Sequence changes in a designed minibinder against a putative pre-16S rRNA nuclease

The target is the putative pre-16S rRNA nuclease from candidate division WOR_3 bacterium SM1_77; the sequence used here may be one domain of it.

Target sequence: MRIMAIDYGLKRVGVAITDALCTIAQPLLTIEPRSASALIKRLKCIAQENEVGLIILGNPLSLQGKSTEMSNRIERFLKKLRRSIDVEVVLWDERYVSKYAMNRMRSLGISGKKEEIDRIAAAIILDEYLESKRA

Starting binder, a minibinder of 90 residues: SAIDKLFRWLLEVLAMQEEVGGGARSSEIKAQLFRLFKKVFRSMDDIVESAMREDAGEKVSPEEIKALQQQLKDLEKKVKEMRKKVEAEN

Folding the sequences together gives this model.
């Protein structure tokens, strides 16, 4: 059973996944959603294909300067996802340091790498989750 | 700025590591890539702290910049070594 993490964004959504033993976080892909429904359909397919047992959704409250509009969008998306998928979905706070680093790298404008940055950001969320669960 | 150059270099290292990880098939190599990913995390912490100090108007010493540069150079070398291991898998 694998864990999947989602870095939700307006234009692009980063996705990362673990191995079957939940020891390694890896970037998987980037989605450019046409709608919340299309995104959820795609996420359900990915979750089924990879035997995902848990989904980690990056929490907007961990982002400095995030607008109230983005917070509302993520909350609405979370509700839709939970109703549509039978996999547990957890809202997760990313470390501020990690978010600062990824935002800084996005702002530096390495233009052919935006999808890579989004996938990497999702993998960072997933790795931080895995670290938090180690005893 | 020197800090911005370090962030750009860090992004290049992360992108290289993603490419290498996408090619790995062995669980042993994937475990090694995971440990390397964690080291990149630690480099982020140091670089971010330096960037936050510079943003607050504190100058980061040339000696500290050189230390961060050496850390990134070492990480890049390890990623390139892992690339060779993954290529040998094929």
């Amino acid at each position: 059973m694998r864990i999947m993490a989602i870095d939700y964004g307006l234009k692009r959504v980063g996705v990362a996944i673990t191995d079957a033993l939940c020891t390694i976080a890896q970037p998987l892909l980037t989605i450019e959603p046409r709608s919340a429904s299309a995104l959820i359909k795609r996420l359900k397919c990915i979750a089924q294909e990879n035997e995902v047992g848990l989904i980690i959704l990056g929490n907007p409250l961990s982002l400095q300067g995030k607008s109230t509009e983005m917070s509302n969008r993520i909350e609405r998306f979370l509700k839709k996802l939970r109703r549509s998928i039978d996999v547990e979905v957890v809202l997760w706070d990313e470390r501020y340091v990690s978010k600062y680093a990824m935002n800084r790298m996005r702002s530096l404008g390495i233009s052919g790498k935006k999808e890579e940055i989004d996938r990497i950001a999702a993998a960072i969320i997933l790795d931080e989750y895995l670290e938090s669960k180690r005893a | 700025s020197a800090i911005d150059k370090l962030f750009r270099w860090l992004l290049e290292v992360l992108a290289m590591q993603e490419e290498v990880g996408g090619g790995a098939r062995s669980s042993e190599i994937k475990a090694q890539l995971f440990r390397l990913f964690k080291k990149v995390f630690r480099s982020m912490d140091d670089i971010v702290e330096s960037a936050m100090r510079e943003d607050a108007g504190e100058k980061v010493s040339p000696e500290e910049i050189k230390a961060l540069q050496q850390q990134l150079k070492d990480l890049e070398k390890k990623v390139k070594e892992m690339r060779k291991k993954v290529e040998a898998e094929n």

Both the structures and the changes in binding described here are computed, the latter by a model that scores predicted interfaces, and none has been measured.

The first trial makes one replacement in the starting binder, leucine 11 to phenylalanine. Leu11 sits on the binder's first helix, where it packs against Met105, Ile110 and Ile117 of the target. Scoring of the replacement against the target places it above the starting binder in predicted affinity, so it becomes the working design, the best version so far and the one that later trials modify. Phe11 keeps all three contacts and adds Lys113, Glu116 and Ile120 of the target. The likely reason is size: the larger aromatic ring covers more of a mostly greasy surface. The gain comes despite the loss of a salt bridge elsewhere, between the binder's Asp55 and the target's Arg104.

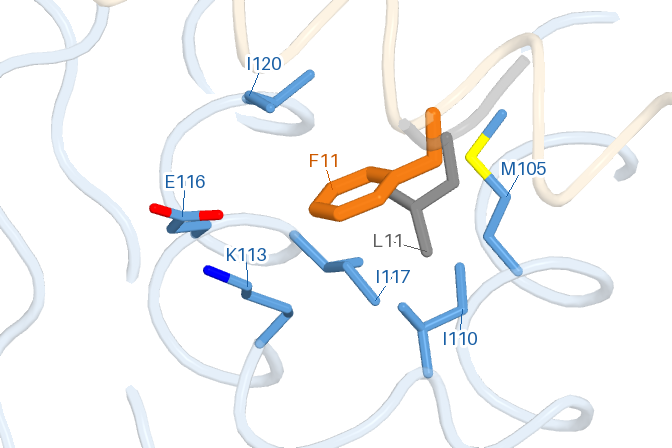
Leucine 11 to phenylalanine in close-up, with the old side chain in gray, the new one in orange and target residues Met105, Ile110, Lys113, Glu116, Ile117 and Ile120 in blue. In every panel, a dashed line is a polar contact in that particular model; only those that persist from model to model count as bonds in the text.

The second trial makes two replacements on the binder's second helix: lysine 38 to alanine and methionine 52 to glutamate. Lys38 forms salt bridges with the target's Asp127 and Glu131, though it also lies near the positively charged Arg134. Met52 packs against the target's Tyr96 and Tyr100. Here the pair lowers predicted binding by a large margin, and the working design stays as it was. Neither new side chain is placed with confidence. A plausible reading is that the alanine gives up a positive charge facing two acidic residues while the glutamate puts a negative charge where a greasy side chain met two aromatic rings, but the trial cannot divide the loss between them.

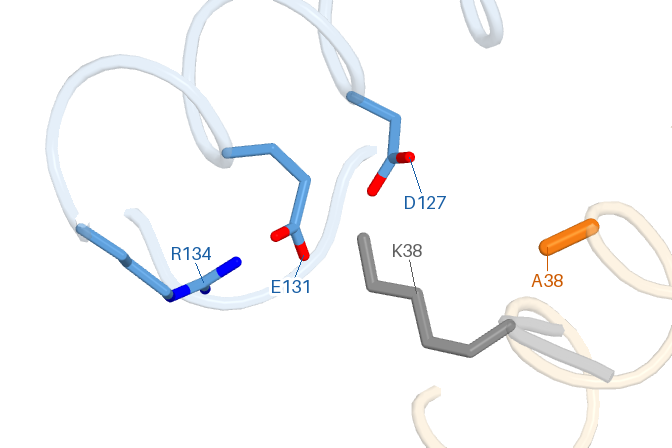
Lysine 38 to alanine, with the variant laid onto the earlier design's pose and target residues Asp127, Glu131 and Arg134 drawn.

The third trial replaces phenylalanine 11 to methionine and methionine 52 to serine. Phe11 has the broad set of contacts described above, and Met52 again rests on the target's Tyr96 and Tyr100. In this double variant, the binder's predicted hold on the target is far weaker, and the working design is kept. Met11 retains only Ile117 and Ile120, Ser52 has no lasting contact with the target, and the whole binder shifts in its pose. Serine is small and polar, so it probably cannot replace methionine's greasy contact with the two tyrosines. How much of the loss belongs to each position remains open.

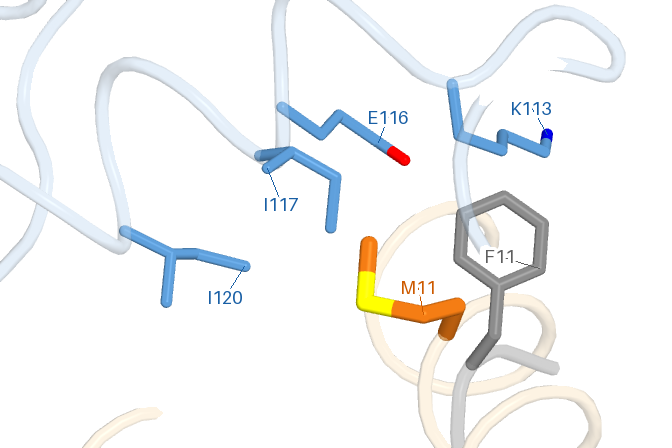
Phenylalanine 11 to methionine, with the old binder laid onto the new pose and target residues Lys113, Glu116, Ile117 and Ile120 drawn.

The fourth trial makes a single replacement, phenylalanine 41 to aspartate. Phe41, on the second helix, packs against the target's Ile124. A pass through the scoring suggests that the replacement helps binding, a plain predicted gain, and the variant becomes the working design. The listed contacts do not explain this. Asp41 gives up the greasy contact and lies near the target's Glu131, which carries the same charge, while the neighboring Lys38 of the binder loses its salt bridge with that same glutamate. The safest inference is only that a large aromatic side chain is not needed here.

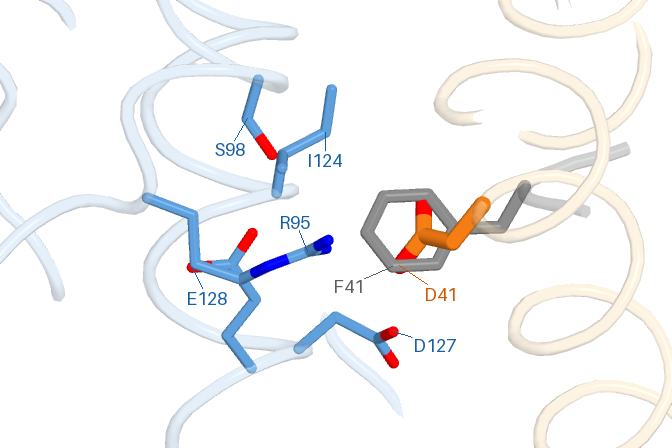
Phenylalanine 41 to aspartate, with target residues Arg95, Ser98, Ile124, Asp127 and Glu128 drawn.

The fifth trial makes two replacements on the second helix: phenylalanine 34 to isoleucine and phenylalanine 37 to tyrosine. Phe34 lies against the target's Glu131 and Arg134, and Phe37 makes only light contact with Ile24, Ala25 and Asp127. Introduced into the binder together, the replacements give a predicted affinity that is badly compromised, so the working design does not change. Neither new residue has a trustworthy position. Isoleucine lacks the flat ring that phenylalanine can lay against an arginine, which may matter at position 34. Tyrosine differs from phenylalanine by one hydroxyl group, and its share of the loss is unknown.

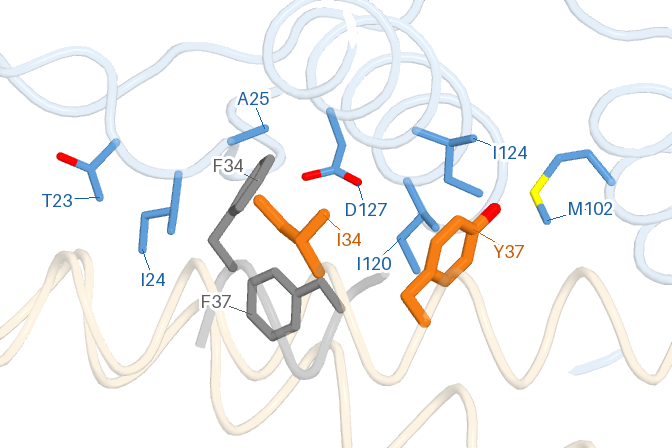
Phenylalanine 37 to tyrosine and phenylalanine 34 to isoleucine, with the variant laid onto the earlier design's pose and target residues Thr23, Ile24, Ala25, Met102, Ile120, Ile124 and Asp127 drawn.

The sixth trial replaces alanine 15 to valine. Ala15 is a small residue on the first helix, only lightly in contact with the target's Glu116 and Ile120. Scoring of the replacement against the target places it far below the working design in predicted affinity, and it is not carried forward. The model gives no reliable position for Val15. Because valine is also greasy, lost polarity cannot be the cause; the likelier one is its greater bulk, in a spot where the helix already lies close to the target.

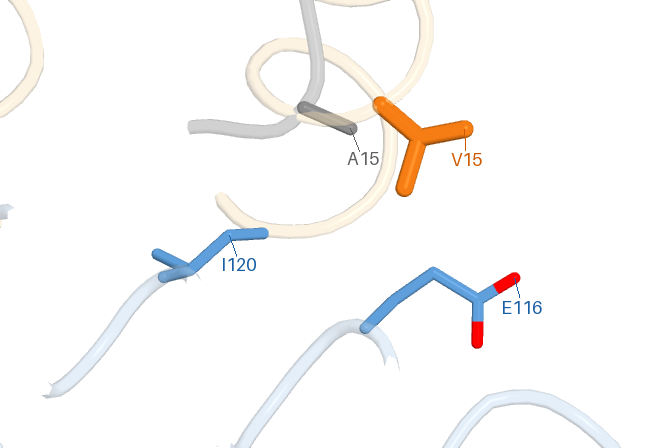
Alanine 15 to valine, with target residues Glu116 and Ile120 drawn.

The seventh trial combines leucine 10 to isoleucine, on the first helix, with lysine 30 to proline, on the second. Leu10 packs against the target's Met105. Lys30 packs against Asp19, Thr23 and Ile24 of the target and forms a salt bridge with Asp19. Here the pair lowers predicted binding severely, and the working design stands. Pro30 only grazes Ile24, and Ile10 keeps no more than a light touch on Met105. Proline carries no charge to pair with Asp19 and tends to disturb a helix, so it is the likelier source of the damage, though the trial does not separate the two replacements.

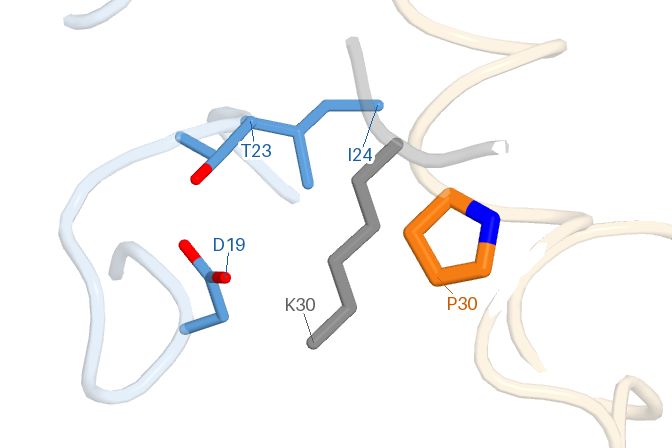
Lysine 30 to proline, with target residues Asp19, Thr23 and Ile24 drawn.

The eighth trial pairs aspartate 4 to asparagine with valine 48 to isoleucine. Asp4, on the first helix, forms a salt bridge with the target's Arg104 and packs against Leu108. Val48, on the second helix, packs against Val97, Tyr100 and Ala101. In this variant, the binder's predicted hold on the target is much weaker, and neither replacement is kept. Asn4 still has a hydrogen bond to Arg104 and its contact with Leu108, and Ile48 touches the same three residues as before. The loss of a negative charge facing an arginine probably contributes, but contacts this similar do not account for so large a drop.

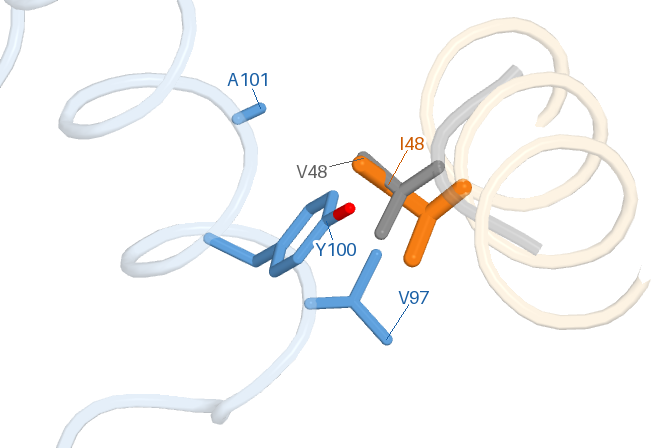
Valine 48 to isoleucine, with target residues Val97, Tyr100 and Ala101 drawn.

The ninth trial replaces glycine 22 to lysine. Gly22 lies at the far end of the first helix and makes slight contact with the target's Gln26. A pass through the scoring suggests that the replacement hurts binding badly, by prediction, and the working design remains. Lys22 has no dependable position. Glycine has no side chain, so the probable difficulty is fitting a long, charged one into a place where the backbone itself comes near the target.

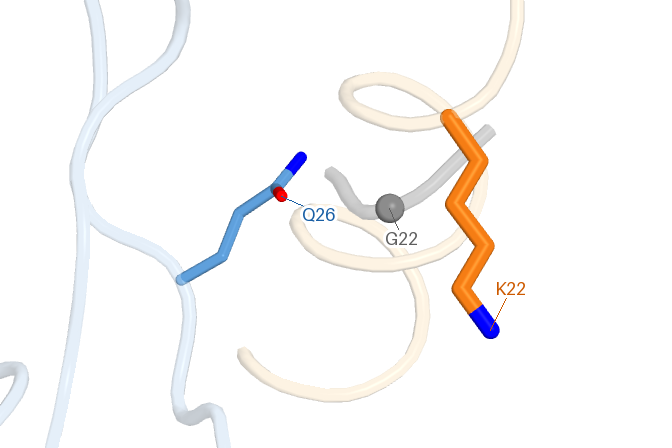
Glycine 22 to lysine, with the variant laid onto the earlier design's pose and target residue Gln26 drawn.

The tenth trial replaces leucine 10 to methionine. Leu10 again packs against the target's Met105. Introduced into the binder, the replacement gives a predicted affinity that is essentially conserved, and with no clear gain the working design keeps its leucine. Met10 packs against the same Met105. The two side chains are both greasy, flexible and similar in size, which is probably why one can stand in for the other.

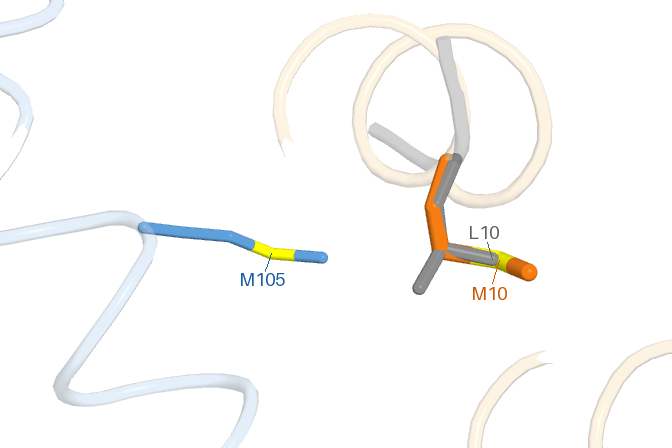
Leucine 10 to methionine, with target residue Met105 drawn.

The eleventh trial replaces phenylalanine 7 to serine. Phe7, on the first helix, packs against Tyr100, Ala101 and Arg104 of the target. Scoring of the replacement against the target places it far below the working design in predicted affinity, and it is dropped. Ser7 is not placed with confidence. Serine is small and polar, so it most likely cannot fill the space or supply the greasy surface that the phenylalanine ring provides.

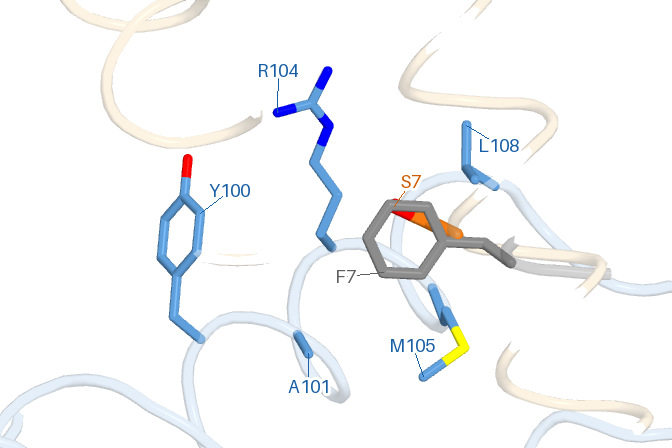
Phenylalanine 7 to serine, with target residues Tyr100, Ala101, Arg104, Met105 and Leu108 drawn.

The twelfth trial returns to position 11 with phenylalanine 11 to valine. Phe11 packs against Met105, Ile110, Glu116, Ile117 and Ile120 of the target. Here the replacement lowers predicted binding by a large margin, and Phe11 stays in the working design. Val11 has no confident position. Valine is greasy too, so polarity is not the issue; its short side chain probably cannot span the area that phenylalanine covers. This is the only change in the trial, so the loss belongs to position 11.

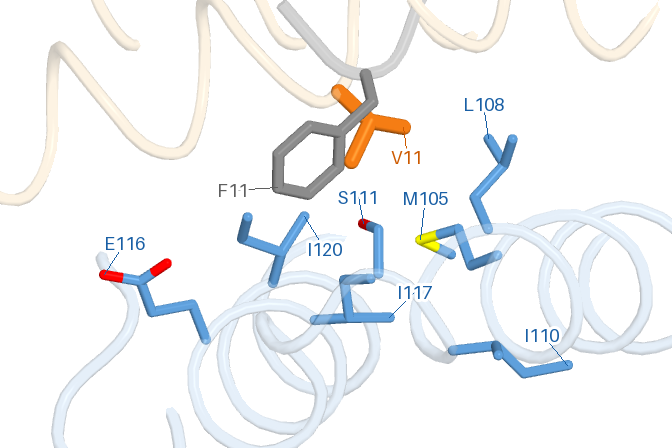
Phenylalanine 11 to valine, with target residues Met105, Leu108, Ile110, Ser111, Glu116, Ile117 and Ile120 drawn.

The thirteenth trial makes neighboring replacements on the second helix: alanine 51 to isoleucine and methionine 52 to isoleucine. Ala51 packs against the target's Tyr100, and Met52 against Tyr96 and Tyr100. In the double variant, the binder's predicted hold on the target is far weaker, and the working design is unchanged. Both isoleucines keep the contacts of the residues they replace, yet on the first helix Phe7 loses Tyr100, Leu10 loses Met105 and Asp4 loses its packing on Leu108. One inference is that the added bulk at position 51 pushes the first helix out of place, but the trial does not isolate it.

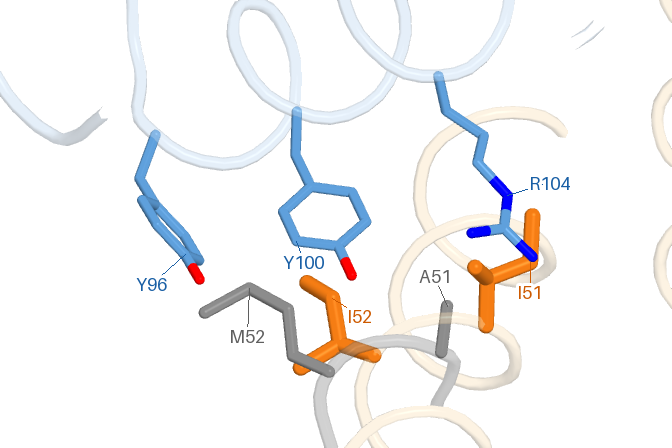
Methionine 52 to isoleucine and alanine 51 to isoleucine, with target residues Tyr96, Tyr100 and Arg104 drawn.

The fourteenth trial replaces arginine 8 to histidine. Arg8, on the first helix, packs against the target's Ile110. A pass through the scoring suggests that the replacement hurts binding severely, by prediction, and arginine is retained. His8 is not confidently placed. Histidine is shorter than arginine and usually uncharged near neutral pH, so it probably cannot replace arginine's long, charged reach.

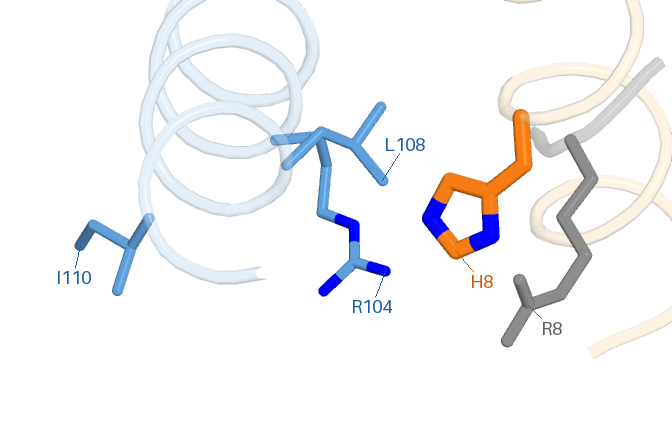
Arginine 8 to histidine, with target residues Arg104, Leu108 and Ile110 drawn.

The fifteenth trial combines alanine 31 to asparagine with phenylalanine 34 to tyrosine. Ala31, on the second helix, has no lasting contact with the target, while Phe34 packs against Glu131 and Arg134. Introduced together, the replacements give a predicted affinity that is heavily compromised, and the working design is kept. Asn31 still makes no lasting contact, Tyr34 only brushes Asp127, and the pose shifts. Lys30 of the binder also loses its salt bridge with Asp19 and its packing on Thr23 and Ile24. The loss goes with this displacement, but which replacement sets it off cannot be told.

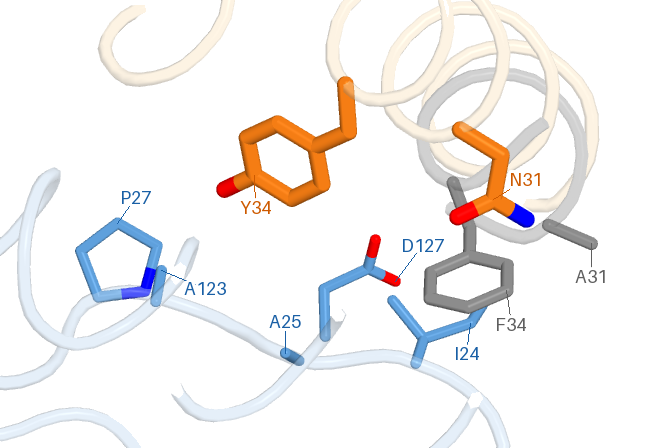
Phenylalanine 34 to tyrosine and alanine 31 to asparagine, with the old binder laid onto the new pose and target residues Ile24, Ala25, Pro27, Ala123 and Asp127 drawn.

The sixteenth trial replaces phenylalanine 7 to leucine. Phe7 packs against Tyr100, Ala101 and Arg104 of the target. Scoring of the replacement against the target places it below the working design in predicted affinity, a plain loss but a smaller one than serine brings at this position. Phenylalanine therefore stays. Leu7 holds Arg104 and reaches Leu108, but it no longer packs against Tyr100 or Ala101. Leucine keeps the greasy character and lacks the ring, which would fit a partial loss.

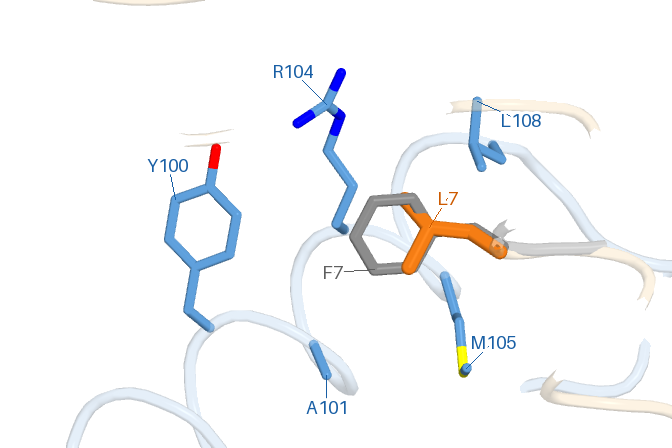
Phenylalanine 7 to leucine, with target residues Tyr100, Ala101, Arg104, Met105 and Leu108 drawn.

The seventeenth trial replaces aspartate 55 to tyrosine. Asp55, on the second helix, has a hydrogen bond to the target's Tyr100. Here the replacement lowers predicted binding by a large margin, and the aspartate is kept. Tyr55 has no reliable position. The probable cause is the exchange of a small, negatively charged side chain for a bulky, uncharged ring at a spot that had been held by a polar contact.

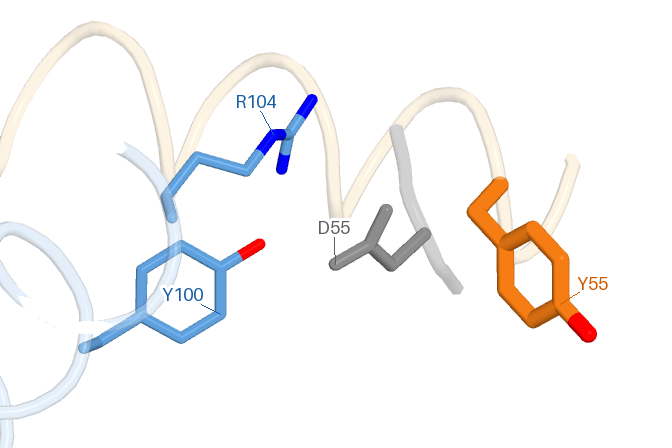
Aspartate 55 to tyrosine, with the variant laid onto the earlier design's pose and target residues Tyr100 and Arg104 drawn.

The eighteenth trial pairs glutamate 18 to phenylalanine, on the first helix, with phenylalanine 34 to tryptophan, on the second. Glu18 packs against the target's Pro27 and forms a salt bridge with Arg119, but it also lies near Glu116, which has the same charge. Phe34 packs against Glu131 and Arg134. In this double variant, the binder's predicted hold on the target is stronger, a plain gain, and the variant becomes the working design. Phe18 packs against Pro27, Ile120 and Ala123, while Trp34 keeps Arg134 and loses Glu131. The new greasy contacts at position 18 are a reasonable explanation, but neither replacement is tested alone.

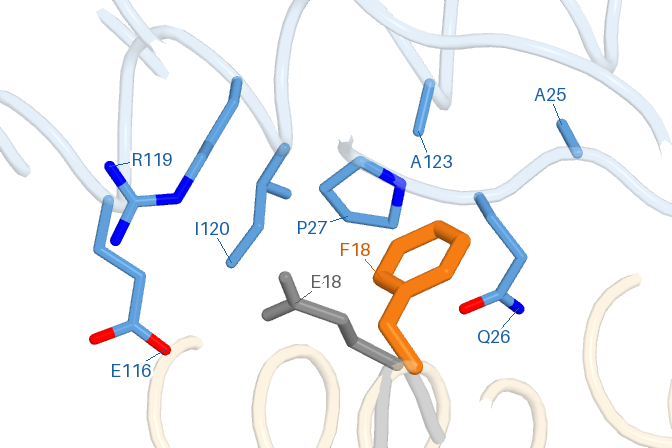
Glutamate 18 to phenylalanine, with target residues Ala25, Gln26, Pro27, Glu116, Arg119, Ile120 and Ala123 drawn.

The nineteenth trial combines phenylalanine 11 to aspartate with phenylalanine 37 to leucine. Phe11 packs against Met105, Ile110, Lys113, Glu116 and Ile117 of the target, and Phe37 packs against Asp127. A pass through the scoring suggests that the pair hurts binding severely, by prediction, and the working design does not change. Neither new residue is confidently placed. Aspartate is small and charged, poorly matched to a largely greasy patch and carrying the same charge as nearby Glu116, so it probably does much of the harm. The part played by Leu37 is not isolated.

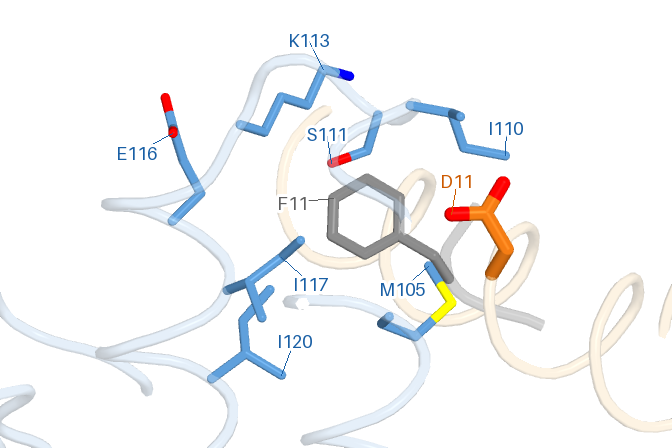
Phenylalanine 11 to aspartate, with target residues Met105, Ile110, Ser111, Lys113, Glu116, Ile117 and Ile120 drawn.

The best design overall is therefore the one from the eighteenth trial. It differs from the starting binder by four replacements, leucine 11 to phenylalanine, glutamate 18 to phenylalanine, phenylalanine 34 to tryptophan and phenylalanine 41 to aspartate, and its predicted binding is far stronger.

Sequence of the best design: SAIDKLFRWLFEVLAMQFEVGGGARSSEIKAQLWRLFKKVDRSMDDIVESAMREDAGEKVSPEEIKALQQQLKDLEKKVKEMRKKVEAEN

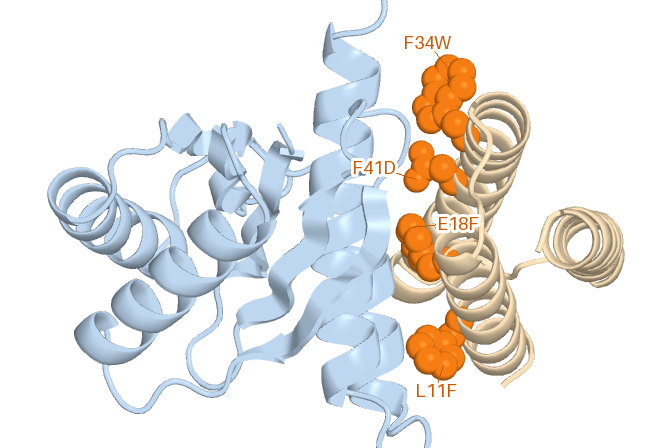
The whole complex of the best design, with the target in pale blue, the binder in pale orange and the side chains that differ from the starting binder shown as orange spheres.

Taken together, the predictions favor a binder that presents two helices with large greasy side chains at a few fixed places. On the first helix, position 11 favors phenylalanine, which rests among the target's Met105, Ile110 and Ile117; leucine is weaker there and valine much weaker, while methionine and aspartate fail only in paired trials. Position 7 also favors phenylalanine, against Tyr100, Ala101 and Arg104, with leucine a partial substitute and serine a poor one. Position 10 accepts leucine or methionine against Met105. Phenylalanine at position 18, beside Pro27, Ile120 and Ala123, appears useful, though it arrives together with tryptophan 34.

Small residues matter as well. The predictions favor alanine at position 15 and glycine at position 22, whose backbone hydrogen bonds to the target's Gln26 in the best design. Adding bulk at either place is costly.

Charge is best placed opposite its partner. Asp55 is favored for its hydrogen bond to Tyr100, and Arg8 over histidine. Lys30 facing Asp19, Lys38 near Asp127 and Glu131, and Asp4 facing Arg104 look worth keeping, although each is tested only alongside another change. Aspartate at position 41 is favored over phenylalanine; in the best design it forms a salt bridge with Arg95, which may be part of the reason.

On the second helix, Met52 lies against Tyr96 and Tyr100, and every trial that replaces it does much worse, always with a second change present. Phenylalanine at position 37 and an aromatic residue at position 34 carry the same doubt, and tyrosine at 34 fares badly in its pair, so a ring alone may not be enough. What to avoid, on these predictions, is a small or polar residue in the greasy patch, extra bulk where the helices lie close to the target, and the loss of a charge that already has a partner.